Engineer: The target is a bifunctional inhibitor/plant lipid transfer protein/seed storage helical domain-containing protein from Manihot esculenta: MAKPKTLIFISYFILLVVSYPTQEKTIWCNTIATFPDGPCSVGGDQQCLLDFIEKYGAQSQPKNCICFPSESNSKERLCTCDIICQASPP
The starting antibody Fv, numbered sequentially along each chain, is: VH: QVQLVQSGSELKKPGASVKVSCKASEYTFTLFLINWVKQAPGQGFEWMGWILAETGFPTYAQGFTGRFVFSLDTSVSTAYLQISSLKAEDTATYYCANEFDYPLIYWGQGTTVTVSS VL: DVVMTQTPPSLPVNPGEPASISCRSSQSLLNRYGNNLLHWYLQKPGQSPQLLIYKASNRASGVPDRFSGSGSGTDFTLKISWVEAEDVGVYFCSQNLNLRGTFGGGTKLEIK

Backbone model:
């Protein structure tokens, strides 16, 4: 029954090609991270944005960054930003 | 795919100003980090700095902190490089380049500014 | 600023021969997340630069597997296992540690 097996293989191949997932939805996650490069200062929210770019990459598009002082270590800063955490390339 | 389209080349006199535009012309556009890079004739590249789309905050390399201004108009997905008080040494091709998935993966086609008496 | 020293400045090769380009940085390019922030670009005649290798050893999309990058810290190498005519142009290394870039002086690859 070589022909039936060949047809099944071709059918599976065609189904794989036709069934490309559509991944259009961008999911944003509020994300927290600590950085050992000093406390919040003037422009600390901006500094958190730069810290997130270095850590998560520019493609994560960090937004709405807020800097908080670390309660456990005065030489650290706590950053919260929204980043892309579930997205496909366009 | 992100494409960066720059304004046309310009011939300027010393002391004039120039404003180079860099427009993203693709689907879901994000001008996250727009870098500007100078390439003088027959020379390598000099990084001039970048501007953040999120905040409009520019950072300039040493040597580019005076006559050079980066700006954005996010409503038209365009970044700008303005050079004032043009000097002969400003004769160069200027590139915008966007960091998105990888560092400096999308480059504009370049804008040649010629400063001549 | 991080100084990038690139050698050789000129590299004549015959088609089909291997080529090797060196890039040395004045300080380590290894960041605290384990990435070597060293990248390689090719500027073909009359074109804008194109990314070849990012983070020392990763080929960019569409780059042939005859291009490879290696190295860590301060010493990096771009290798072309066999040179083709379309490979002519100027090769640059760059670094972007702390989001502040610098470039190597370039290597002009020519067919001869």

Analyst: All structures and outcomes here are model predictions, not experimental measurements.

Engineer: What does light L99R do?

Analyst: It is predicted to be strongly deleterious. Light Leu99, in CDR-L3, rests against target Leu50 and Ile53, while the arginine design has no reliably modelled pose. That hydrophobic helix face probably accommodates a charge poorly. Leucine stays.

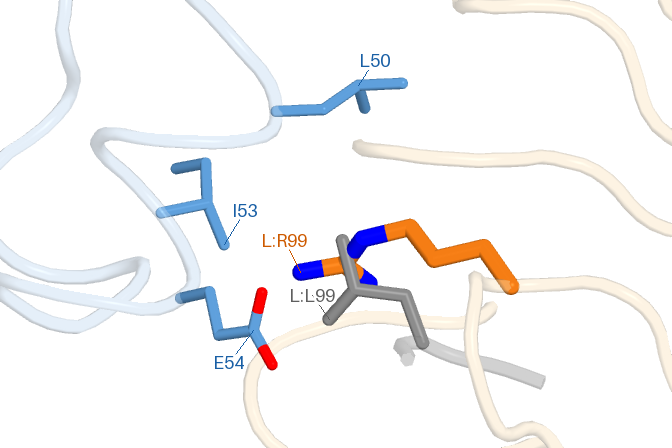
Light L99R beside target Leu50, Ile53 and Glu54, with the old side chain gray, the new one orange and the target's residues blue. Dashes in these pictures mark polar contacts in a single prediction; some don't hold up in repeat predictions, and the text doesn't count them.

Engineer: And heavy F29D, in CDR-H1?

Analyst: That is predicted to be beneficial and becomes the running best. Phenylalanine has no consistent target contact; aspartate only grazes target Gln61, and heavy Thr30 loses its hydrogen bond to that residue. These contacts don't explain the gain.

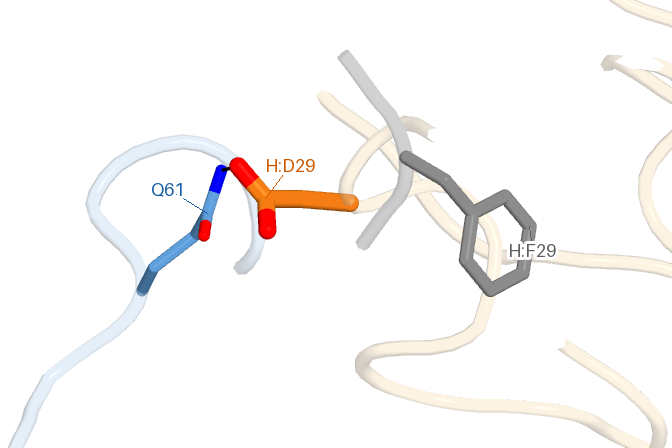
Heavy F29D near target Gln61.

Engineer: How does heavy D101V fare?

Analyst: The prediction is deleterious, so aspartate stays. Either residue at this CDR-H3 position just brushes target Gln59. A polar side chain may suit that neighbour better, though the contacts show no difference.

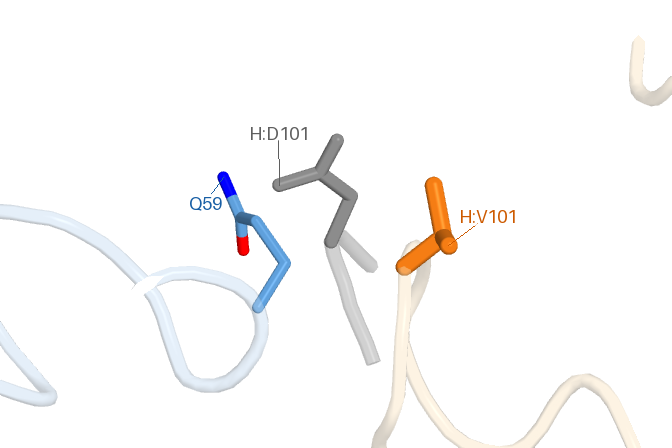
Heavy D101V near target Gln59.

Engineer: What about light L99F?

Analyst: It is predicted to be deleterious and is dropped. Both side chains lie against target Leu50, Ile53 and Glu54, but heavy Thr55 loses its hydrogen bond to target Gln46. The larger ring may shift how this design sits on the helix.

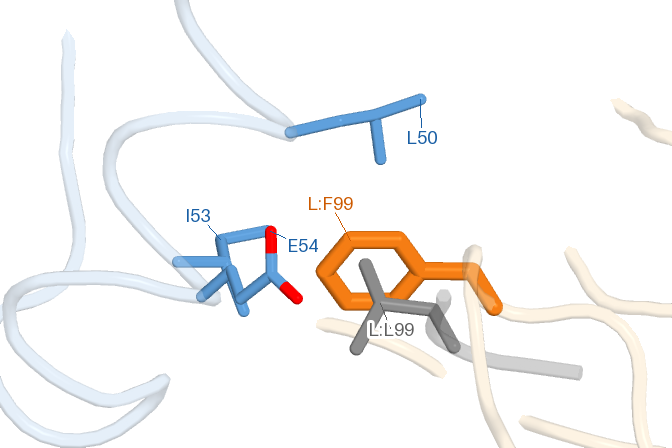
Light L99F with target Leu50, Ile53 and Glu54.

Engineer: And heavy L52I, in CDR-H2?

Analyst: This substitution is predicted to be neutral, leaving the running best unchanged. Isoleucine, similarly sized and hydrophobic, keeps leucine's contact with target Leu49, although heavy Glu54 loses its own contact there.

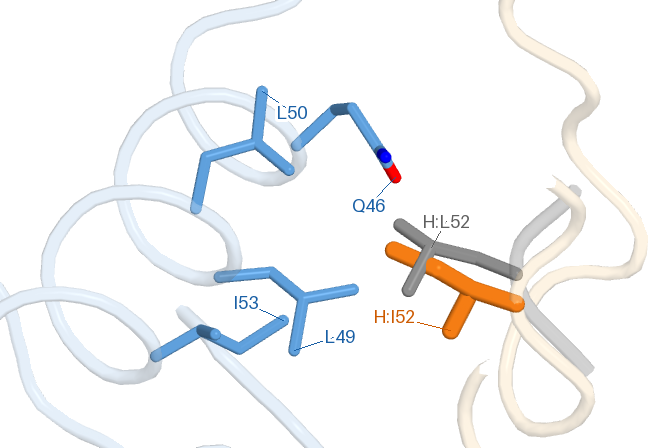
Heavy L52I among target Gln46, Leu49, Leu50 and Ile53.

Engineer: What happens with heavy D29T?

Analyst: A deleterious effect is predicted, so aspartate remains. Its faint contact with target Gln61 disappears with threonine, which is thin evidence for a cause.

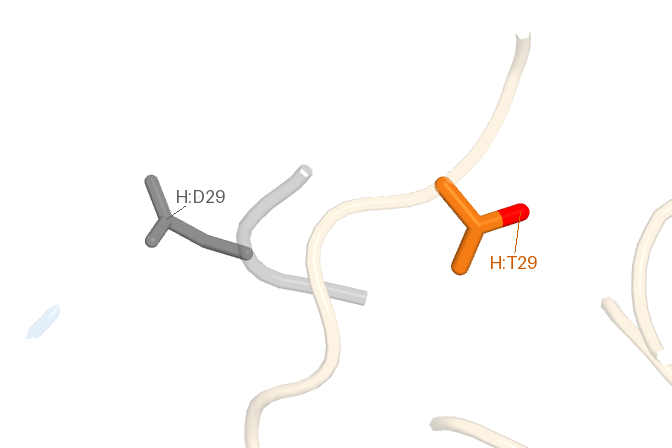
Heavy D29T, with the old binder overlaid on the new pose and no target residue close enough to draw.

Engineer: How about heavy F32Y+P58T+F100V?

Analyst: Together they are predicted to be beneficial, and all three enter the running best. Heavy Tyr32, in CDR-H1, keeps phenylalanine's packing against target Ile53, Gln61 and Pro62 and adds a hydrogen bond to that proline's backbone, presumably through its hydroxyl. Heavy position 58 has no consistent contact either way, and the smaller heavy Val100 only skims target Gln59, where phenylalanine packs.

Elsewhere, heavy Leu33 now meets target Ala58, while heavy Tyr102 settles against target Glu54 and hydrogen-bonds to its backbone. No single substitution can take the credit.

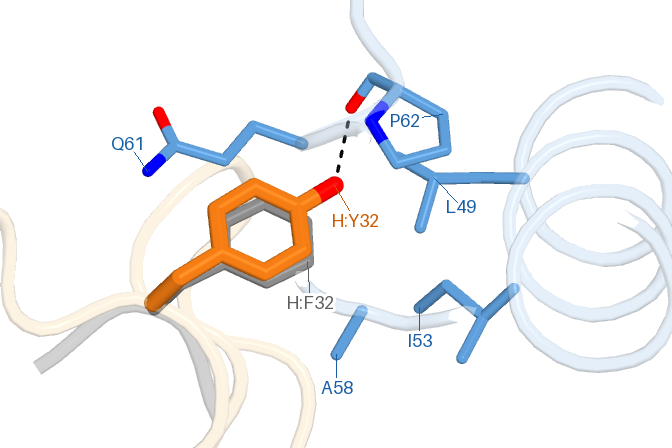
Heavy F32Y with target Leu49, Ile53, Ala58, Gln61 and Pro62.

Engineer: What does light L99F do on this background?

Analyst: Again it is predicted to be deleterious, and leucine stays. The ring touches the same target residues as leucine, but heavy Tyr102 loses its packing against target Glu54 and its hydrogen bonds to the backbones of target Glu54 and Lys55. The cost appears to arise indirectly.

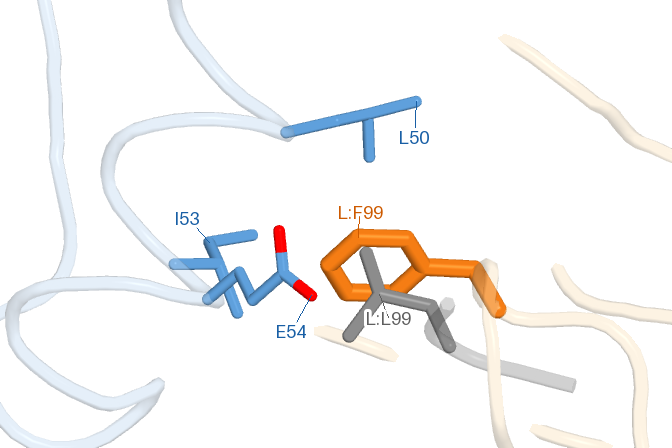
Light L99F beside target Leu50, Ile53 and Glu54.

Engineer: And heavy L52I + heavy D101V + light L99F?

Analyst: That design is predicted to be strongly deleterious and is discarded. Heavy Ile52 lacks the contact leucine now makes with target Ile53, heavy Val101 no longer grazes target Ala58, and light Phe99 keeps leucine's partners. Heavy Leu33 and Glu54 lose packing, and heavy Tyr102 loses its bond to the target Glu54 backbone. These losses plausibly outweigh a new hydrogen bond from the heavy Asp29 backbone to target Gln61.

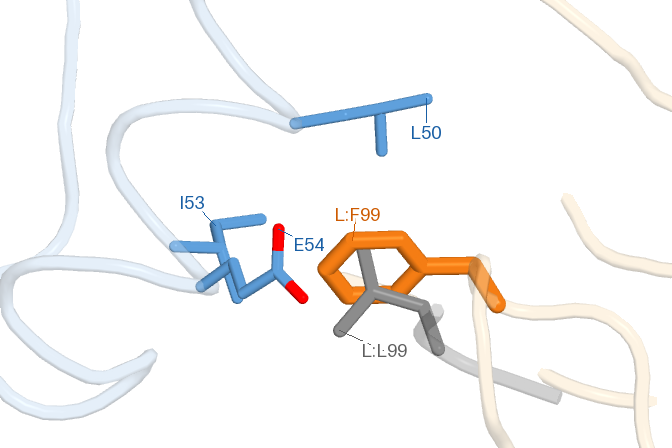
Light L99F shown with target Leu50, Ile53 and Glu54.

Engineer: What comes of heavy P103S?

Analyst: It is predicted to be beneficial and joins the running best. Neither residue consistently touches the target, but neighbouring heavy Tyr102 gains a hydrogen bond to the backbone of target Gly57. Removing proline's constraint may let CDR-H3 position that tyrosine better.

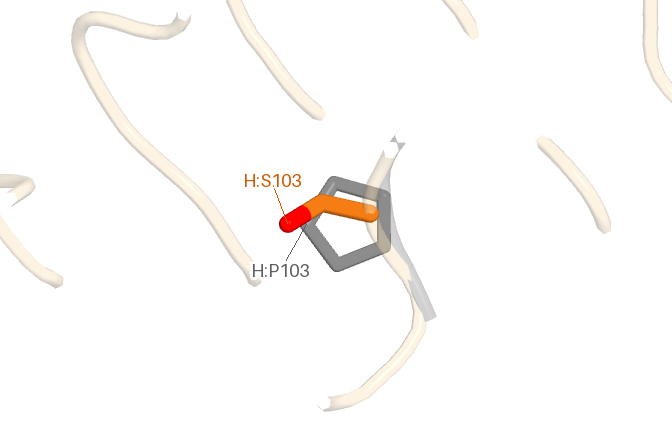
Heavy P103S, with no target residue near enough to draw.

Engineer: How does heavy L52Y + heavy Y102N + light Y33W compare?

Analyst: The combination is predicted to be neutral and isn't carried forward. Heavy Tyr52 keeps leucine's contacts, reaches target Gln61 and Pro62, and hydrogen-bonds to the proline's backbone. Heavy Tyr32 loses that same bond and trades target Ile53 and Pro62 for Ala58 and Gln59. Of tyrosine's contacts, the shorter heavy Asn102 retains only the bond to the target Glu54 backbone. Light Trp33 adds target Phe35 to the existing contacts with target Glu54 and Lys55. Gains and losses seem to cancel.

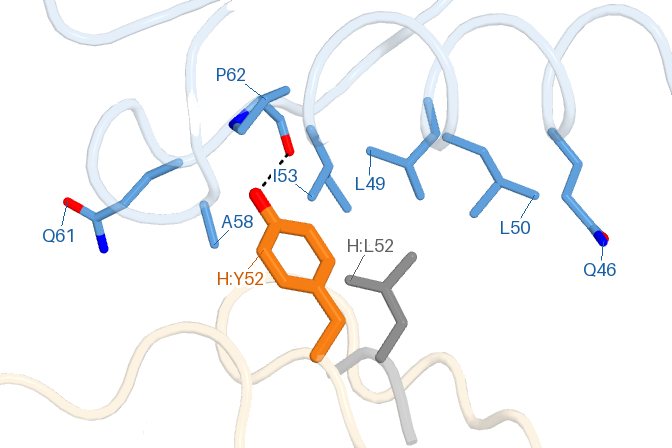
Heavy L52Y among target residues including Leu49, Ile53, Gln61 and Pro62.

Engineer: What about the reversal, heavy D29F?

Analyst: Here the prediction is neutral, so aspartate is retained. Neither residue holds a target contact now, though with phenylalanine heavy Thr30 leans against target Gln61. Aspartate's earlier advantage apparently depends on the surrounding design.

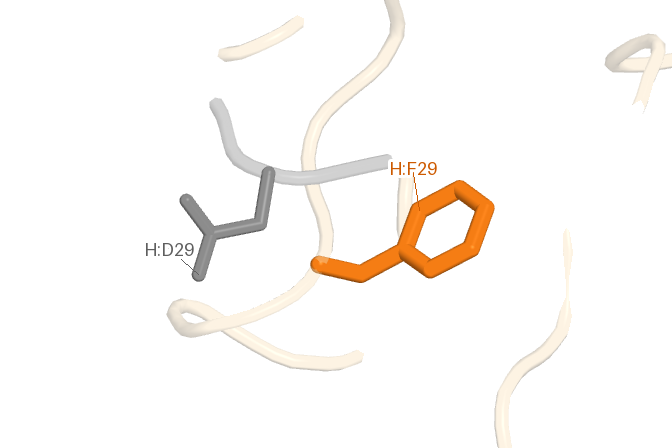
Heavy D29F, with the old binder overlaid on the new pose and no target residue within drawing range.

Engineer: And heavy I34M + heavy L52I + light L99F?

Analyst: This design is predicted to be neutral; the running best stands. Heavy position 34 makes no consistent contact either way, heavy Ile52 gives up target Ile53, and light Phe99 picks it up. Heavy Glu54 gains a hydrogen bond to the target Asn64 backbone, while light Arg32 loses its packing against target Pro36. Phenylalanine is tolerated in this company, but nothing isolates why.

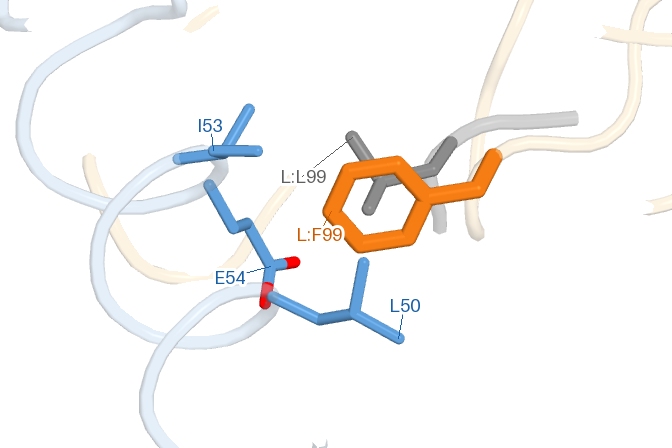
Light L99F next to target Leu50, Ile53 and Glu54.

Engineer: What does heavy T55W give?

Analyst: A neutral result is predicted, and threonine stays. In CDR-H2, it touches and hydrogen-bonds to target Gln46. Tryptophan forfeits the bond but spreads across target Asp45, Gln46 and Leu49, while heavy Glu54 bonds to the target Asn64 backbone and heavy Phe57 reaches target Leu50. The added contacts may simply offset the lost bond.

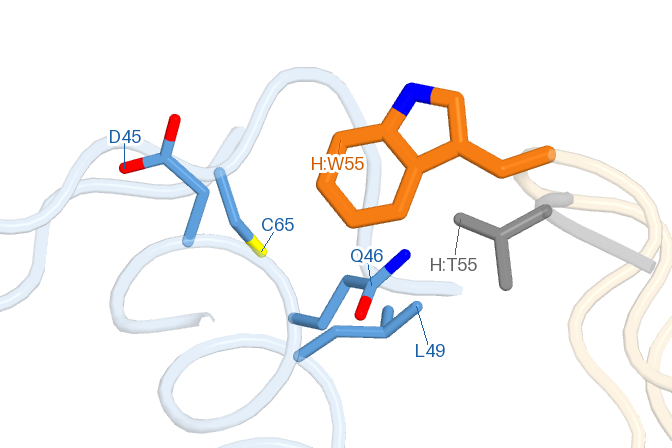
Heavy T55W with target Asp45, Gln46, Leu49 and Cys65.

Engineer: And light R32F, in CDR-L1?

Analyst: It is predicted to be deleterious, so arginine stays. Both residues rest against target Pro36, but only arginine forms a salt bridge with target Asp37. Losing that charge pairing is the likely cost.

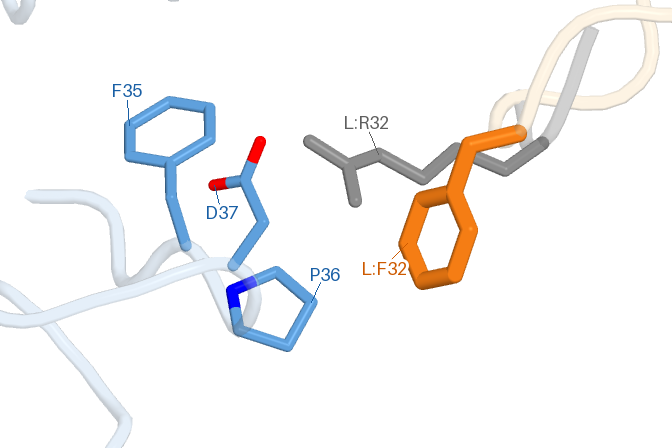
Light R32F beside target Phe35, Pro36 and Asp37.

Engineer: Which design is best overall?

Analyst: Heavy F29D+F32Y+P58T+F100V+P103S, with the light chain unchanged. The set is predicted to be strongly beneficial relative to the start, with a confidently modelled interface. Its sequence is: VH: QVQLVQSGSELKKPGASVKVSCKASEYTDTLYLINWVKQAPGQGFEWMGWILAETGFTTYAQGFTGRFVFSLDTSVSTAYLQISSLKAEDTATYYCANEVDYSLIYWGQGTTVTVSS VL: DVVMTQTPPSLPVNPGEPASISCRSSQSLLNRYGNNLLHWYLQKPGQSPQLLIYKASNRASGVPDRFSGSGSGTDFTLKISWVEAEDVGVYFCSQNLNLRGTFGGGTKLEIK

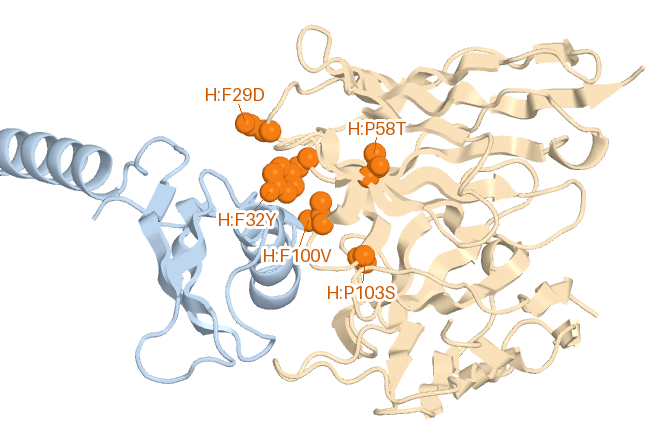
The whole final complex, with the target pale blue, the binder pale orange and side chains that differ from the start as orange spheres.

Engineer: What does this target want from a binder?

Analyst: The predictions favor hydrophobic cover for the target's helical Leu49, Leu50 and Ile53, supplied by heavy Tyr32, Trp50 and Leu52 and light Leu99. Around that patch, they favor side chains that both pack and hydrogen-bond: heavy Tyr32 at the target Pro62 backbone, heavy Tyr102 at the backbones of target Glu54, Lys55 and Gly57, and heavy Asp101 at target Gln59. They also favor serine over proline at heavy 103, and a positive charge at light 32 facing target Asp37.

Heavy 52 tolerates isoleucine and heavy 55 tryptophan, without benefit. The predictions argue against arginine at light 99, phenylalanine there as a lone substitution, valine at heavy 101, threonine at heavy 29, and giving up the light Arg32 salt bridge.